The binder covers a broad surface on a BFN domain-containing protein from an unclassified Candidatus Peregrinibacteria bacterium, running from the edge of a β-sheet, across an extended loop, and along the C-terminal helix. It is a 67-residue minibinder with two short strands followed by two helices.

Target: MAKKFIKISILALAEEQKVRDPAIILIDKKANRILPISIGETEAKAIAEVMQKIKFDRPTPHRLMDNIIKKFGGKIEKVIINKIETNTFYSIIFVKVRGSEKPIQIDARPSDAITLALQAKATVFVDSKIMDALAQDNPFQIGAKIKFTKKEINYMAALLKIAREKEEGTDI

Starting binder: MLIILPQGLRLNIPPSVASSPVAAGYIAYAIQEAAEELEKQGFSQKEIQRIMKKAAKKKFGVDVEDD

In silico complex, binder last:
């Protein structure tokens, strides 16, 4: 059987208050399945900074890692979360180097690999066996759909257009 | 529960609304999809944050925070 990798998006960073147990929330939008991955607080901070596009005067460690890769003629091609052992997720960063036919594979914690992928706008994949075993379906699917309807979105848009006209027409 | 979305929206989801990261994630997904649609229609992130504060609170009981 050929290995299959599921393209995922980073849906959110979640932190349950009081226990300081942050998680990266990954989503397979095609199958509507969510995979939470527990990470440490320092790792979550780094991801949040990239997600919020916070700029620093000096390179962060993840910016430095990307700079080093680029200086050696490499580019992050993709990241794969490929394995779980003893409740620990493993990942591989694939780096395409000019003049090489095969990408360099670098073992990394998922938190670091995802941070680098976000910075580089590289795609993140999860091994299908992991998704099938551990991803969770939408808990609201039975009995209710968790969505804003098109009518609700159109209503919000209408309210925003009214607010624009009020702001443009009033100086008070 | 504190949620940070890729566009930078910050959500506070009370335990009474969602007690797990997966449940909170699906509420966040609904908010993100609506925000993305409003962005496609040409509204700014500031405008989207403003309307989403009201809409997310009304529909889900979720607080959208300022940045």
């Amino acid at each position: 059987m050929a290995k299959k990798f599921i393209k995922i998006s980073i849906l959110a960073l979640a932190e349950e208050q009081k226990v300081r147990d942050p998680a990266i929330i990954l989503i397979d939008k095609k199958a509507n399945r969510i995979l939470p991955i527990s990470i440490g607080e320092t790792e979550a901070k780094a991801i949040a900074e990239v997600m919020q596009k916070i700029k620093f005067d000096r390179p962060t460690p993840h910016r430095l890692m990307d700079n080093i890769i680029k200086k050696f003629g490499g580019k992050i091609e993709k990241v794969i979360i490929n394995k779980i052992e003893t409740n620990t997720f493993y990942s591989i960063i694939f780096v395409k180097v000019r003049g090489s036919e095969k990408p360099i594979q670098i073992d990394a914690r998922p938190s670091d690999a995802i941070t680098l992928a976000l910075q580089a706008k590289a795609t993140v994949f999860v091994d299908s066996k992991i998704m099938d075993a551990l991803a969770q379906d939408n808990p609201f699917q039975i009995g209710a759909k968790i969505k804003f309807t098109k009518k609700e979105i159109n209503y919000m848009a209408a309210l925003l257009k009214i607010a624009r006209e009020k702001e443009e027409g009033t100086d008070i | 529960m504190l949620i940070i979305l890729p566009q930078g929206l910050r959500l506070n989801i009370p335990p009474s609304v969602a007690s797990s990261p997966v449940a909170a994630g699906y509420i966040a997904y609904a908010i993100q999809e609506a925000a993305e649609e409003l962005e496609k229609q040409g509204f700014s992130q500031k405008e989207i944050q403003r309307i989403m504060k009201k809409a997310a609170k009304k529909k889900f009981g979720v607080d959208v925070e300022d940045d």

All structures and outcomes here are computer predictions of the interface, untested by experiment. Each mutant is built on the best design so far and compared with it; replacements are always in the binder.

The first mutant combines E33R and E37D in the first helix, where E33 grazes target K147 and E37 lies against target I153. It scores about level with the start and is set aside. R33 finds no steady partner, while D37 keeps I153 and forms a salt bridge with target K150. Exposed ion pairs often add little, since water competes for both charges.

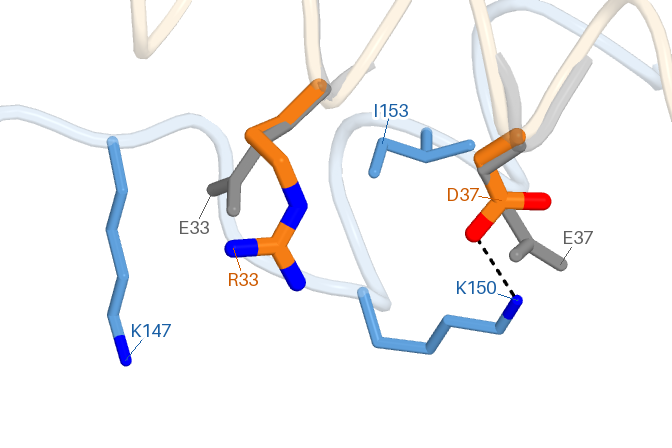
E37D and E33R near target K147, K150 and I153, with old side chains in gray, new ones in orange and target residues in blue. The close-ups each come from a single predicted structure, whose polar contacts are dashed; some don't hold up in repeat predictions, and the text doesn't count them.

Next come Y29N, at a first-helix tyrosine resting on target L11, I27 and K29, and E47K, at a second-helix glutamate that touches target L160 and pairs with R164. The mutant scores below the start. N29 loses K29, and K47 reaches target E167 but puts a positive charge beside R164, which loses its hydrogen bond to the binder's G42 backbone. Repulsion is a plausible cause.

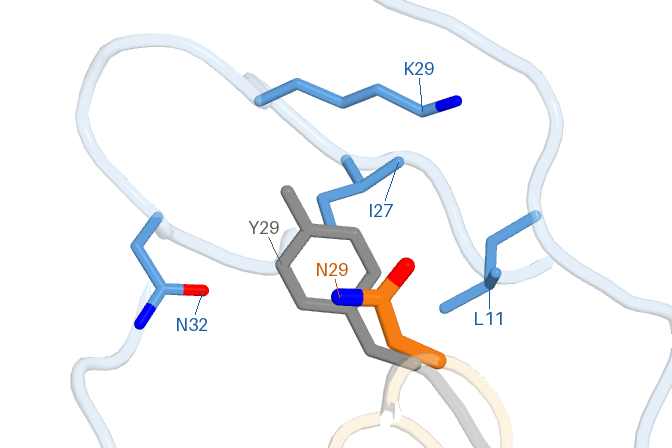
Y29N with target L11, I27, K29 and N32.

I4D alters a first-strand residue that pairs with the target's L13 backbone and contacts L13 and Q52; L38F alters a first-helix leucine seated on target I153, M156 and A157. Together they are computed to be unfavorable. D4 keeps the pairing and hydrogen-bonds to Q52, but trades hydrophobic contact for a negative charge near target E15. F38 adds target L160 while the binder's E47 loses it, suggesting crowding.

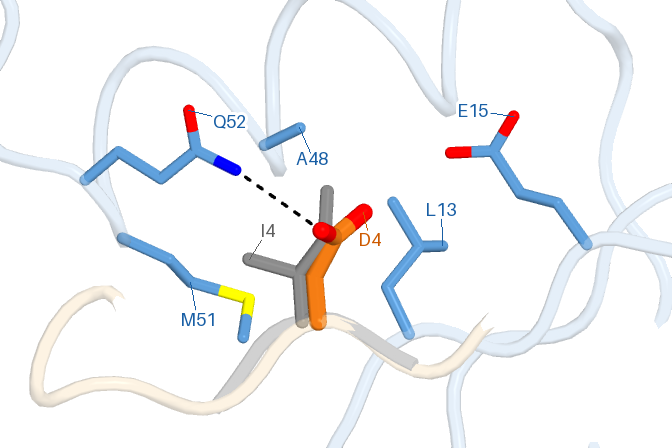
I4D with target L13, E15, M51 and Q52.

L5R changes a first-strand residue that only skims target L11, A12 and M51, and F43L changes the ring between the binder's helices, which spreads over target A157, L160, K161 and R164. This pair scores below the start. R5 remains peripheral, but L43 no longer reaches K161 or R164, so reduced coverage of the target helix may be responsible.

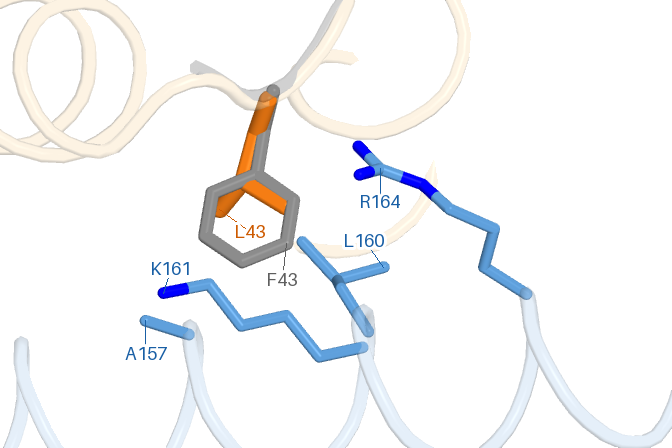
F43L with target A157, L160, K161 and R164.

G8K and G25S add side chains to the second strand, near target Q52, and the first helix, near target L11, I25 and I34. The computed effect is neutral, and neither is kept. K8 gains Q52 and S25 stays marginal, while a few neighboring hydrophobic contacts lapse, perhaps canceling any gain.

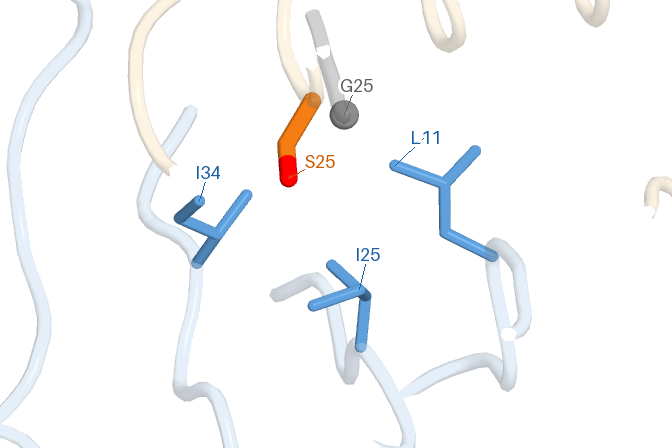
G25S with target L11, I25 and I34.

L2Q replaces a first-strand residue whose backbone pairs with target E15, and P21I replaces a proline early in the first helix that hardly meets target I25. The mutant scores above the start, and both replacements are carried forward. Q2 preserves the pairing, while I21 settles against target R20, I25 and P36. That added hydrophobic contact is the likelier explanation, although the two are not separated.

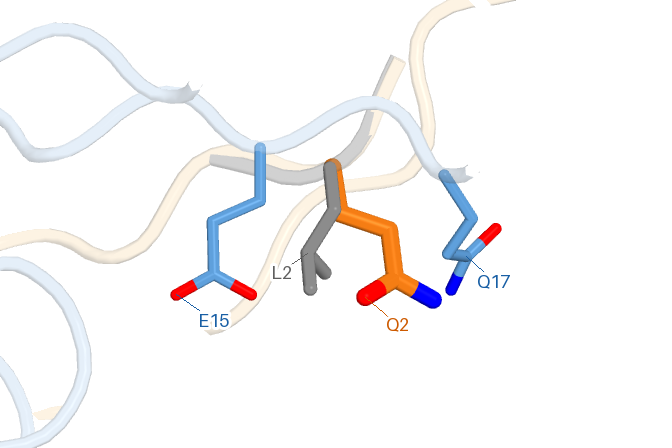
L2Q with target E15 and Q17.

M1I changes the N-terminal residue, which leans on target E16, and A55S changes a second-helix alanine against target F148 and M156. The combination is computed to be unfavorable. Both positions keep their partners, but the binder's I21 shifts from target R20 and P36 toward A14. A hydroxyl may also sit poorly between two nonpolar side chains.

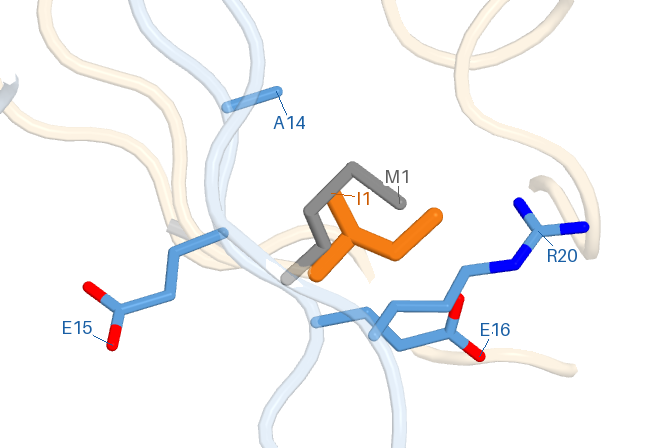
M1I with target A14, E15, E16 and R20.

L38N and E47D alter the leucine on target I153, M156 and A157 and the glutamate paired with target R164. They score below the best design so far. N38 makes only glancing contact, and D47 retains target L160 without the salt bridge. With both a polar and a bulkier substitute in losing mutants, leucine may fit this hydrophobic patch particularly well.

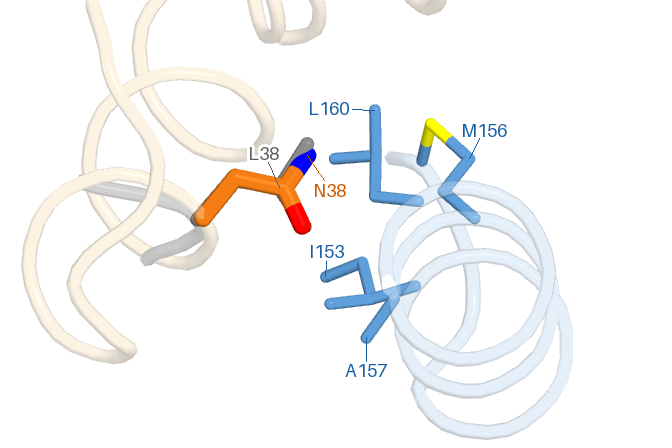
L38N with target I153, M156, A157 and L160.

F43Y adds a hydroxyl to the ring covering target A157, L160, K161 and R164, while M52G removes a second-helix side chain touching target F148. The computed effect is unfavorable. Y43 hydrogen-bonds to the A157 backbone but loses K161, and G52 has no steady contact. Glycine probably leaves a cavity and loosens the helix.

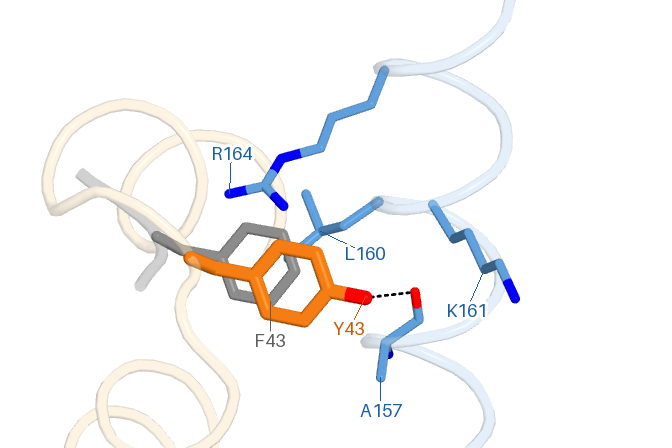
F43Y with target A157, L160, K161 and R164.

L9V affects a second-strand residue with no lasting target contact, and A30S a first-helix alanine against target I146. The mutant scores much like the best design so far, which stands. V9 stays off the interface, and S30 exchanges nonpolar contact for a hydrogen bond to the I146 backbone, apparently an even trade.

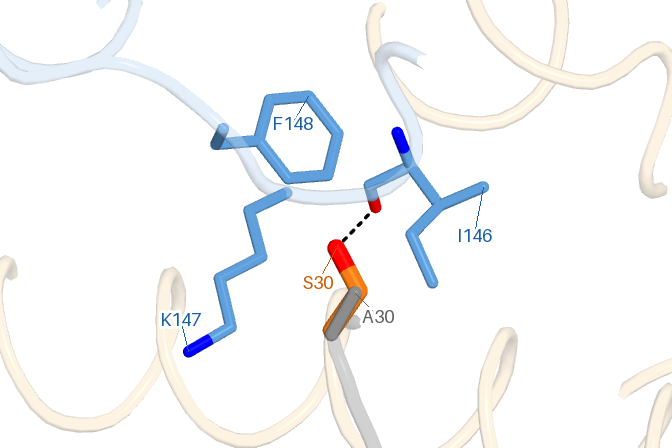
A30S with target I146, K147 and F148.

E47D returns with M52Q, altering the partners of target R164 and F148, respectively. This mutant falls below the best design so far. D47 does form the salt bridge here, but R164 loses its bond to the binder's G42, and Q52 merely brushes target F148 and M156. As with glycine, lost hydrophobic contact at binder position 52 may contribute.

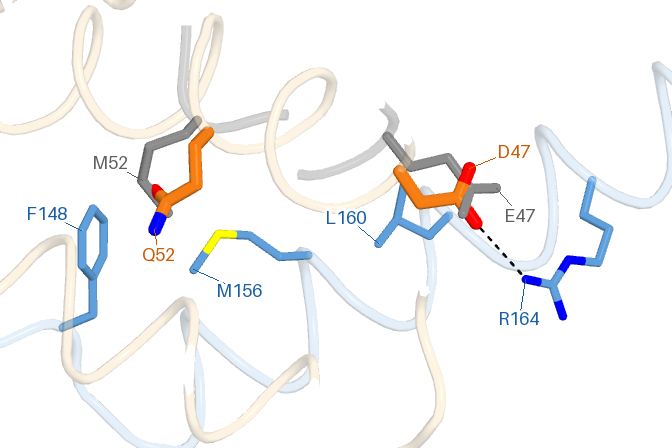
E47D and M52Q with target F148, M156, L160 and R164.

I4L changes the strand residue on target L13 and Q52. With it comes Y26P, at a first-helix tyrosine that lies among target N32, I34 and D137 through F140, hydrogen-bonding to the N32 and N138 backbones. The mutant scores far below the best design so far. L4 keeps its partners and adds target A48 and M51, whereas P26 loses the hydrogen bonds and touches only target F140 and I146. Emptying this pocket, with a residue that also disrupts helices, is the probable cause.

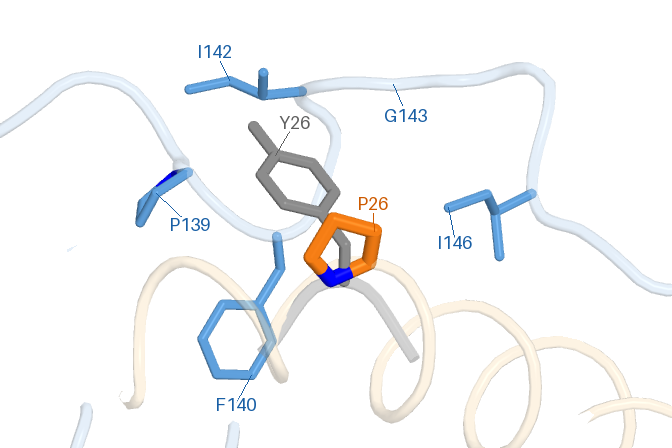
Y26P with target P139, F140 and I146, the old binder laid onto the new pose.

In the first helix, V22A trims a contact with target Q136 and P139, and I31L reshapes a residue at the fringe of target F148. Together they are computed to be unfavorable. A22 loses P139; L31 engages F148, but the binder's M52 lets go of it and A55 leaves target M156. The leucine may simply displace existing contacts.

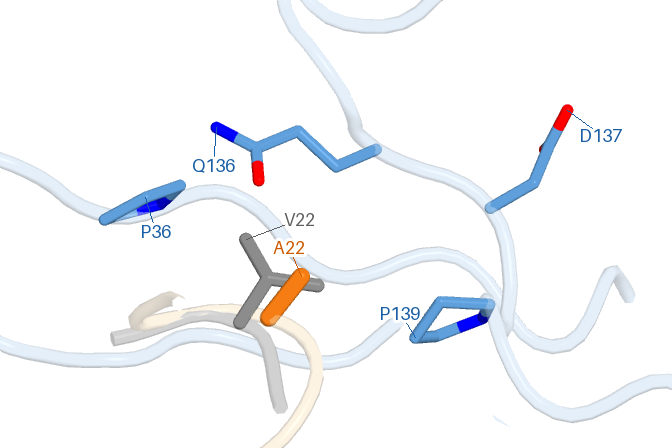
V22A with target P36, Q136, D137 and P139.

Y29D replaces the ring on target L11, I27 and K29, and K59D replaces a second-helix lysine that touches target F148, bonds to the K147 backbone and pairs with E152. The mutant scores about the same and is not kept. D29 forms salt bridges with target K29 and K147, while D59 faces E152 with like charge, so the changes may offset each other.

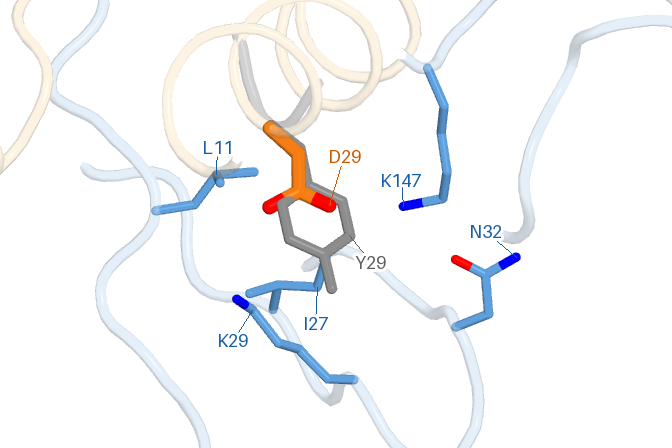
Y29D with target L11, I27, K29 and K147.

M1I, at the target E16 contact, now accompanies I21T, at the isoleucine on target R20, I25 and P36. The result is a score below the best design so far. I1 still meets E16, but T21 retains only I25. That fits a preference for a larger hydrophobic residue there, though M1I has now appeared in two losing mutants.

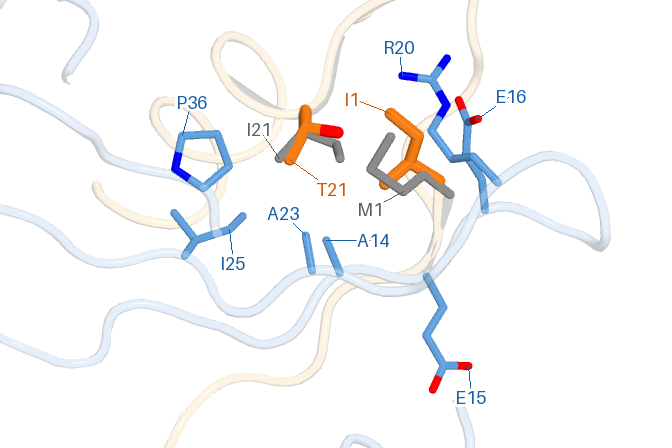
I21T and M1I with target E16, R20, I25 and P36.

I51R and M52Y change second-helix neighbors, the first lying on target M156, L159 and L160, the second on target F148. The pair is computed to be strongly unfavorable. R51 keeps only L160, and Y52 contacts M156 instead of F148. A charge and a bulky ring probably disrupt this closely fitted nonpolar face.

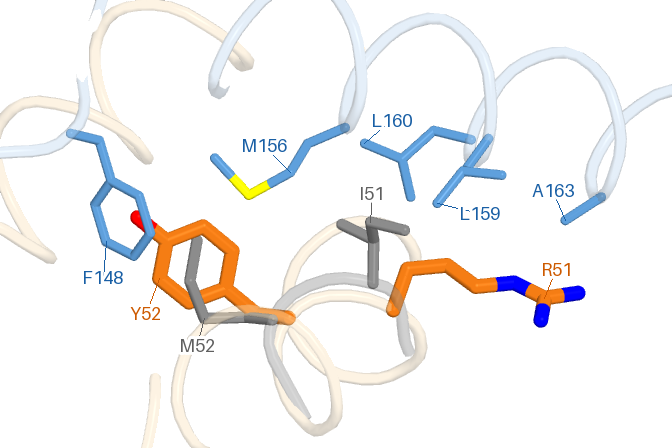
I51R and M52Y with target F148, M156, L159 and L160.

A30Q enlarges the alanine on target I146, and F43L again removes the ring over target A157, L160, K161 and R164. This mutant scores below the best design so far. Q30 adds target K147, but L43 scarcely reaches the helix and the binder's G42 loses its bond to R164. Every change to F43 has come in a losing mutant, suggesting that phenylalanine suits this surface.

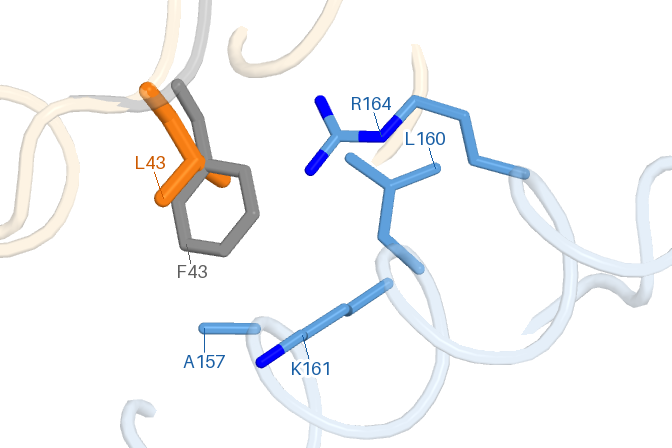
F43L with target A157, L160, K161 and R164.

P6T replaces the loop proline against target L11, and Y29Q the tyrosine on target L11, I27 and K29. The mutant scores above the best design so far, and both are kept. T6 hydrogen-bonds to the target's I10 and L11 backbones, Q29 retains L11 and I27, and the binder's R10 gains target Q52. Unlike proline, threonine has a backbone NH and a hydroxyl to donate, so extended strand pairing is the likely benefit, although neither replacement is isolated.

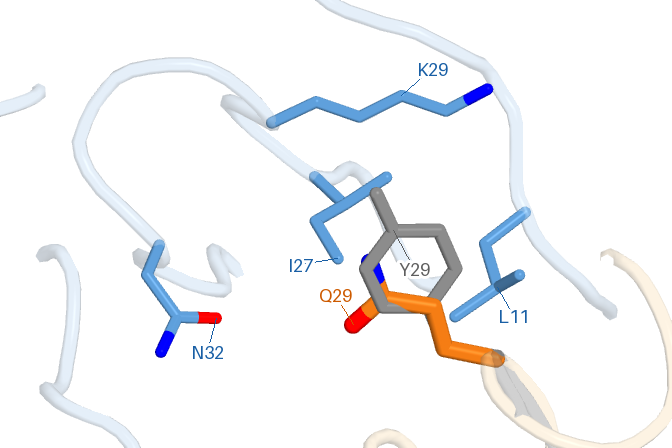
Y29Q with target L11, I27, K29 and N32.

The best design overall carries L2Q, P6T, P21I and Y29Q, and scores far above the start, with a confidently predicted interface.

Final binder: MQIILTQGLRLNIPPSVASSIVAAGYIAQAIQEAAEELEKQGFSQKEIQRIMKKAAKKKFGVDVEDD

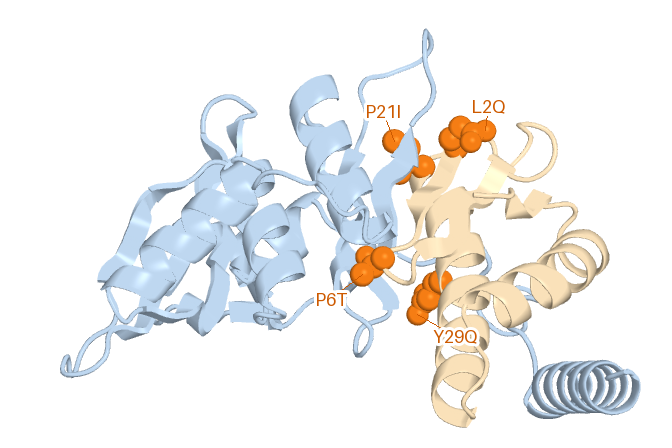
The final complex, with the target pale blue, the binder pale orange and side chains that differ from the start as orange spheres.

Because replacements came in pairs, preferences at single positions remain inferences. Along the target's sheet, the predictions favor backbone pairing with E15, L13 and L11, with a hydrophobic residue at binder position 4 and a hydrogen-bond donor at 6. In the middle they favor binder I21 on target I25 and P36, V22 on target P139, and especially Y26 in the pocket lined by target N32, I34 and D137 through F140. Binder position 29 can be polar.

Against target F148 and the helix beyond, the predictions favor a fitted nonpolar face of binder L38, F43, I51, M52 and A55, with E47 opposite target R164. They disfavor proline at binder position 26, charge or ill-fitting bulk in that nonpolar face, and like charges beside target E15 or R164, while extra salt bridges at the rim bring no evident gain.